Biochemist: The starting design is a 68-residue minibinder against a sigma-70 family RNA polymerase sigma factor from Chloroflexota.

Target: MLESIETKIRSEAEFLRQLKNQDEQAWSILTTEYGTKIYNYLRHRLPSPQDIEDVLSETLLAAVRSIPTFDGNVTLTTFLFSLANRKIADFWRRQQTTSELPETLMDASLSSDSMEFQEILQKLRPNHLQVLLMRYHVGLGVDEIAKVLGVSYKSTESLLSRARLELRKALDNARVRDV

Starting binder: MKLKEIIEAYESGESKEEVMKKFKEYVEENPEKVHIVSFRLLDYFEEKNKEELEDKILQFLLNYFKNR

How does it sit?

Structural biologist: It binds through its third and fourth helices in the model. All structures and binding effects here are computed, not measured. On helix 3, binder F39 lies against target L171, D172 and R175. On helix 4, binder L62 nestles among target L121, L132, L133, Y136 and H137, flanked by polar contacts from binder D55 and N63.

Biochemist: What does Q59N+K66R do?

Structural biologist: It ranks worse than the start. On helix 4, Q59 only grazes target Y136, while K66 makes a backbone hydrogen bond with target R43. The mutant has no reliable placement, and those contacts don't explain why such conservative swaps should matter.

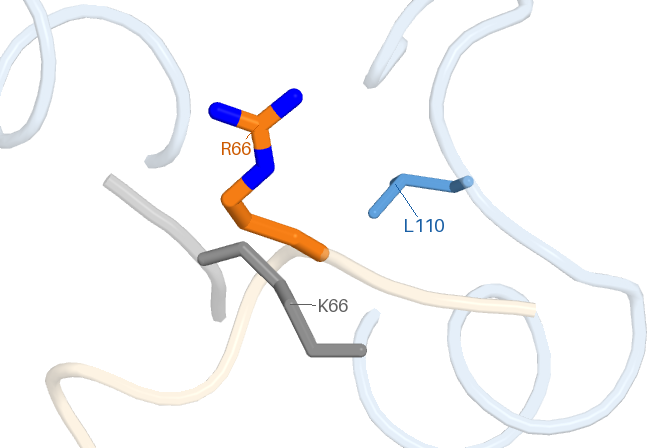
K66R near target L110, with the old side chain gray, the new one orange and target residues blue. Here and below, any dashes link polar atoms that lie close in one sampled model; only those that persist from model to model count as bonds in the text.

Biochemist: And Q59I+L62V?

Structural biologist: Predicted affinity falls, and the binding geometry becomes uncertain. Valine is shorter than leucine and may underfill the target's hydrophobic pocket around L121 and L133, though Q59I could contribute too.

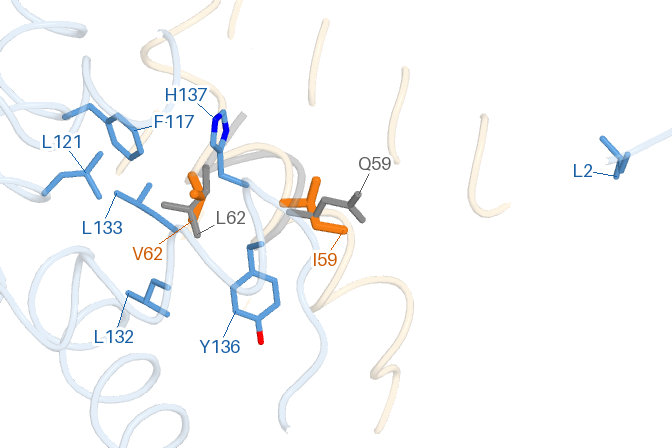
L62V and Q59I with target F117, L121, L132, L133, Y136 and H137.

Biochemist: What about D55I+N63T?

Structural biologist: It ranks far worse, with no dependable binding mode. Binder D55 forms a salt bridge with target R135 and a hydrogen bond with Y136, and isoleucine can make neither. Binder N63 hydrogen-bonds to target H137 and the Y136 backbone, which threonine may be too short to reach.

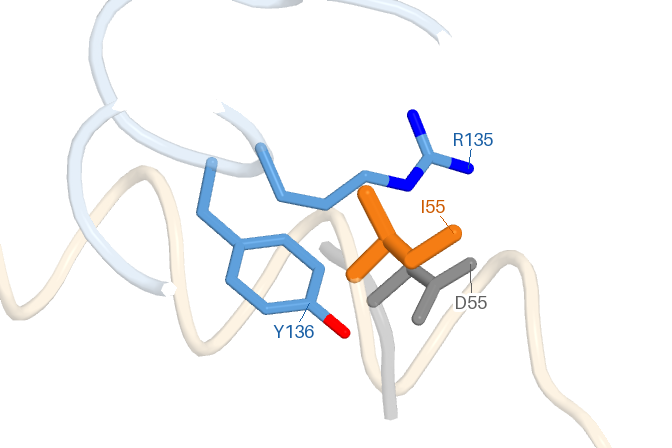
D55I beside target R135 and Y136.

Biochemist: How does R40L+E46Y fare?

Structural biologist: The predicted effect is strongly negative. On helix 3, R40L removes a positive charge near target R175, but E46Y gives up a salt bridge with target R168. That loss may dominate, though the mutant is placed too uncertainly to tell.

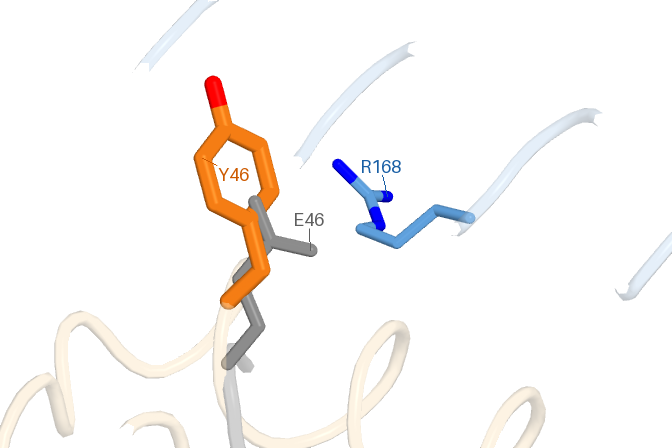
E46Y beside target R168.

Biochemist: And N63Q+F65I?

Structural biologist: Predicted affinity falls sharply, and no convincing complex emerges. Glutamine keeps the amide of N63 but extends it, perhaps past its partners. Isoleucine removes the flat ring that binder F65 rests against target R43 and H44.

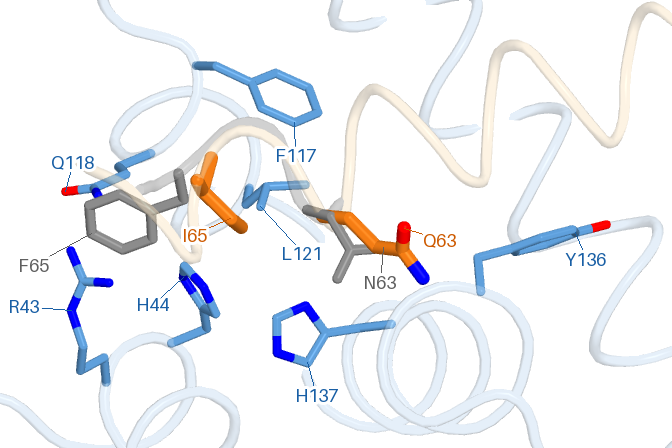
F65I and N63Q with target R43, H44, Y136 and H137.

Biochemist: What if the pair is Q59Y+N63Q?

Structural biologist: That also ranks far worse, without a settled position. The shared N63Q casts suspicion on the longer amide, but a bulky tyrosine near target Y136 could be a separate problem.

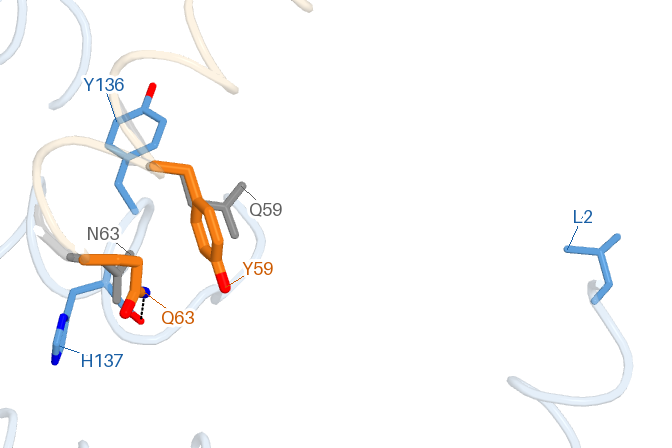
N63Q and Q59Y with target L2, Y136 and H137.

Biochemist: What happens with N63V+F65Y?

Structural biologist: It is expected to hurt badly. Valine's side chain cannot hydrogen-bond to target Y136 or H137, and tyrosine adds a hydroxyl to the ring near target H44. With no trustworthy structure, I can't separate their effects.

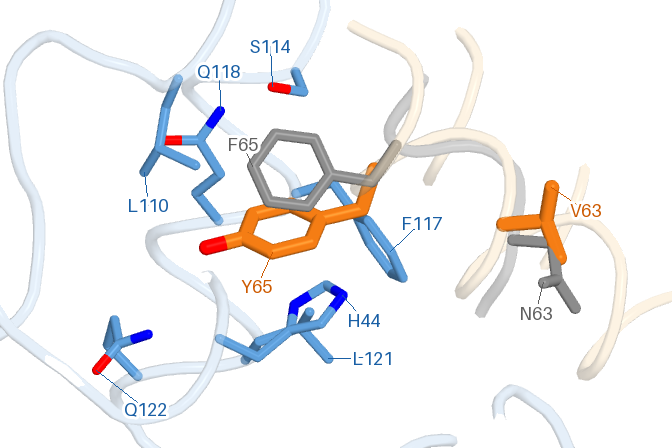
F65Y and N63V with target H44, S114, F117, Q118 and L121.

Biochemist: And F39Q+L62V?

Structural biologist: It ranks worse, and its placement is doubtful. Glutamine puts a polar group by target L171, while valine again shortens the pocket residue. Both L62V mutants lose ground, which suggests that the pocket needs more bulk.

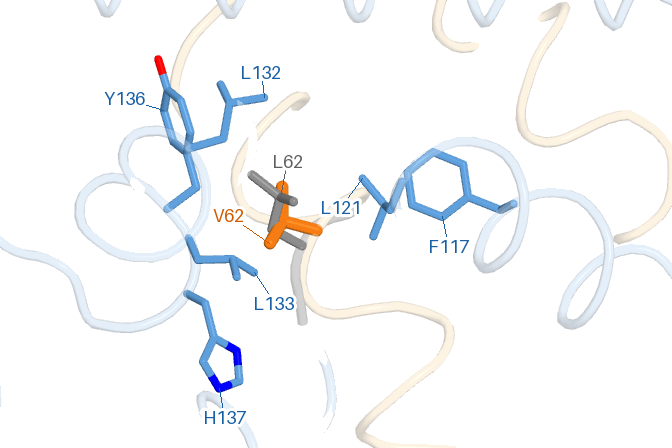
L62V among target F117, L121, L132, L133, Y136 and H137.

Biochemist: What about E32D+I36M?

Structural biologist: The predicted effect is negative. On helix 3, E32 just brushes target D178, and I36 leans on target R175. The model can't position the mutant reliably, and these peripheral contacts offer no clear reason.

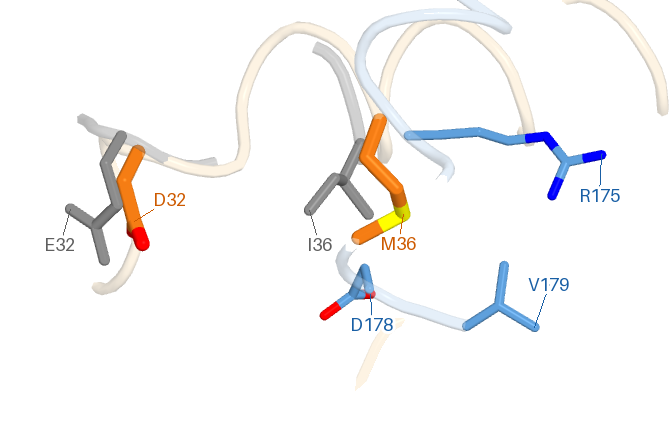
I36M and E32D with target R175, D178 and V179.

Biochemist: How does N63G+F65I compare?

Structural biologist: Predicted affinity falls, with no clear docking arrangement. Glycine removes the amide that bonds to target Y136 and H137 and may loosen helix 4, while isoleucine again takes away the neighboring ring.

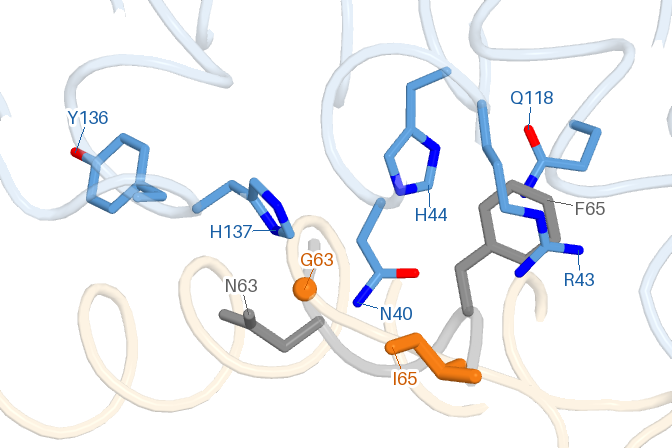
F65I and N63G with target R43, H44, Y136 and H137.

Biochemist: And L61V+L62F?

Structural biologist: It ranks about the same, so the start remains the best design so far. Binder V61 keeps leucine's contact with target F117. F62 stays in the pocket, reaching target F117 and L167 but leaving H137. The binder shifts, gaining a salt bridge from its E51 to target R164 and losing the N63 hydrogen bonds. These changes may cancel out.

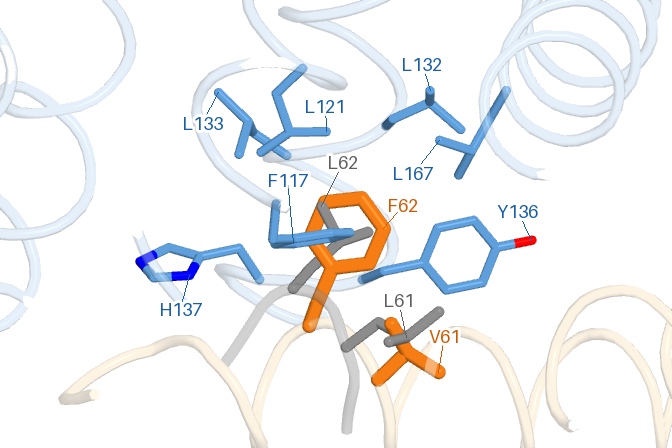
L62F and L61V with target F117, L121, Y136, H137 and L167.

Biochemist: What does H35V+N67D do?

Structural biologist: It is expected to hurt, and the complex is poorly defined. Binder H35 touches target I120 and A174, which valine may be too short to do. N67 sits in a loop without a steady partner, so contacts say little about that swap.

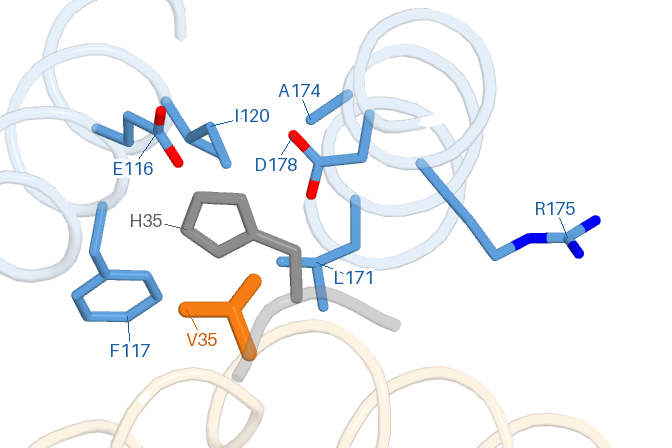
H35V with target E116, F117, I120, L171 and A174.

Biochemist: And L62F+K66L?

Structural biologist: The modelled interface improves, making this the best design so far. F62 again reaches target F117 and L167. Where lysine offered a backbone hydrogen bond, L66 lies against target H44, F117, Q118, L121 and H137, plausibly covering hydrophobic surface that suits a charged side chain poorly. The binder shifts: its F65 meets target D113 and S114, its E51 pairs with R164, and its I36 and F39 leave R175. The earlier L62F mutant hints that L66 matters, but that one also carried L61V.

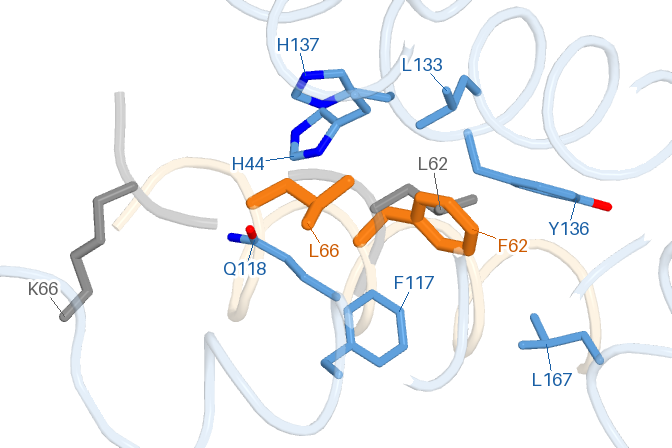
L62F and K66L with target H44, F117, Q118, Y136, H137 and L167.

Biochemist: On that new background, what does F39H+E46W do?

Structural biologist: Predicted affinity is essentially unchanged, so neither swap stays. H39 trades phenylalanine's contact with target R168 for a hydrogen bond to D172. W46 touches R168 as glutamate does in this background, and binder D43 gains a salt bridge to that arginine.

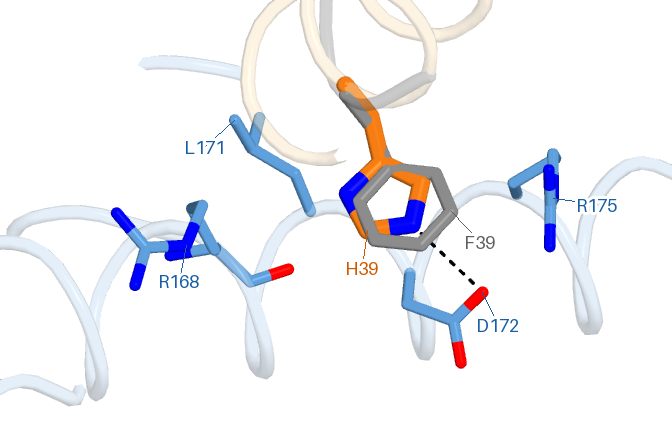
F39H with target R168, L171, D172 and R175.

Biochemist: What about L42F+F62W?

Structural biologist: The modelled interface deteriorates sharply. On helix 3, F42 adds target R164 to leucine's contact with R168. W62 gains a hydrogen bond to target H137 but loses L167. Binder L66 also loses H137, and binder E54 its salt bridge with R168. Tryptophan may overfill the pocket, though the added bulk at 42 could also be responsible.

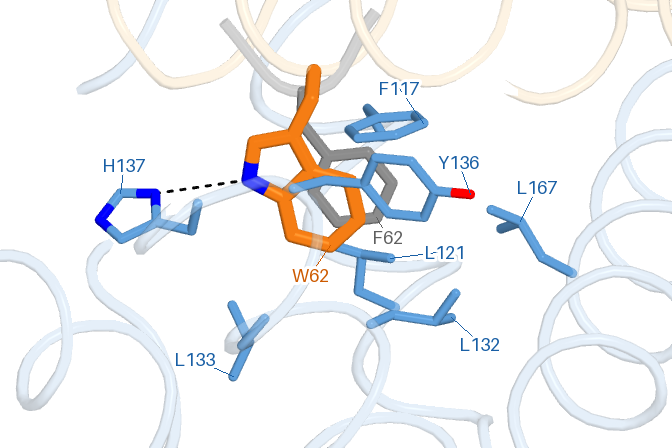
F62W among target F117, L121, L132, L133, Y136, H137 and L167.

Biochemist: And K33N+F39Y?

Structural biologist: The predicted effect is neutral, and the best design so far stands. N33 drops lysine's contact with target V179, while Y39 keeps R168 and D172 but loses L171. Neither lost contact looks essential.

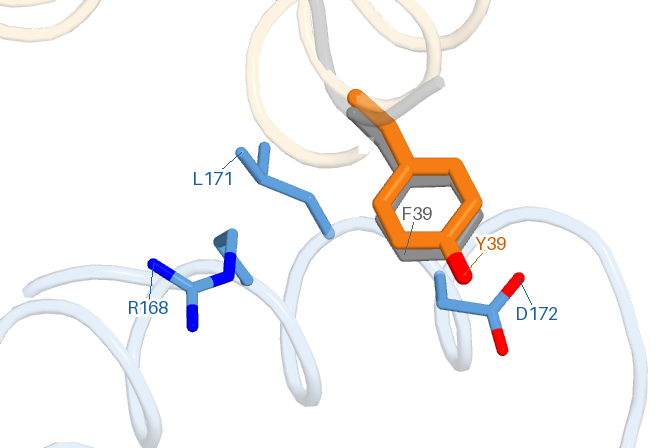
F39Y with target R168, L171 and D172.

Biochemist: How does F39A+L58I fare?

Structural biologist: Predicted affinity rises, and both swaps carry forward. A39 still touches target L171 and D172 but leaves R168, which now pairs with binder D43 instead of E54. On helix 4, I58 keeps leucine's contacts with target Y136 and R164 and adds L167, which binder F62 gives up. Binder Q59 gains a hydrogen bond to the Y136 backbone. A ring at 39 seems dispensable, though either swap could supply the gain.

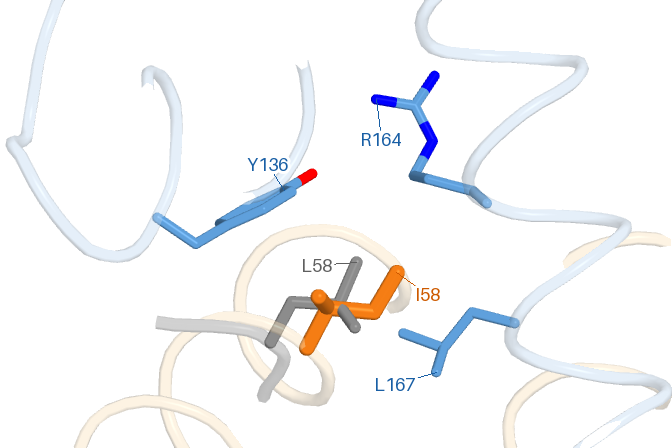
L58I with target Y136, R164 and L167.

Biochemist: And H35M+L42M?

Structural biologist: It ranks better still, so both are kept. Histidine at 35 touches only target L171 in this background, whereas methionine also reaches E116 and F117. M42 retains target R168 and takes over L167 from binder I58, and binder D55 gains a salt bridge with R164. Methionine's long, flexible chain probably fits these surfaces well, although neither swap appears alone.

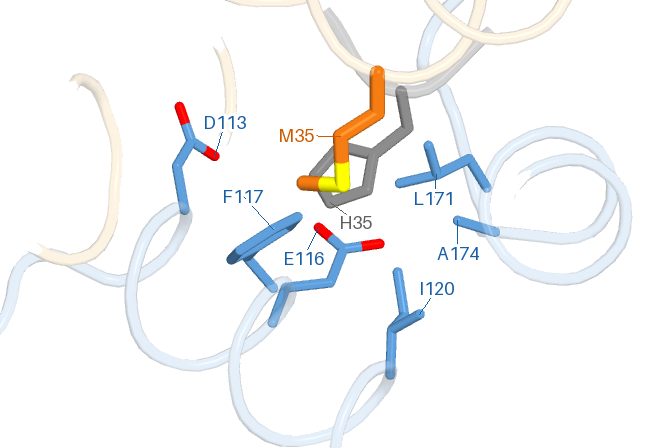
H35M with target E116, F117, I120 and L171.

Biochemist: Which design is best overall?

Structural biologist: That last mutant, which carries H35M+F39A+L42M+L58I+L62F+K66L. It ranks far better than the start, and its interface is predicted with confidence.

Final binder: MKLKEIIEAYESGESKEEVMKKFKEYVEENPEKVMIVSARLMDYFEEKNKEELEDKIIQFLFNYFLNR

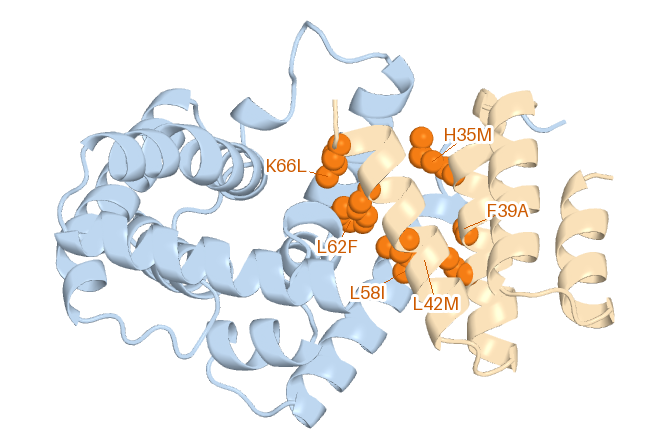
The final complex, with the target pale blue, the binder pale orange and side chains that differ from the start as orange spheres.

Biochemist: So what does this target want from a binder?

Structural biologist: The predictions favor a hydrophobic center on helix 4. Binder F62 fills the pocket lined by target F117, L121, L132 and Y136, with L66 beside it and I58, L61 and F65 covering nearby surface. On helix 3, they favor flexible methionines at 35 and 42, reaching target F117, L171 and L167, and a small residue suffices at 39. Around this center, acidic side chains meet the target's arginines: binder D55 pairs with R135 and R164, E51 with R164, and D43 and E54 with R168.

The predictions argue against valine or tryptophan at 62, and against giving up D55 or the ring at 65. Every mutant replacing N63 also ranks worse, although its hydrogen bonds are absent from the final model. Since all swaps come in pairs, these preferences for single positions remain inferences.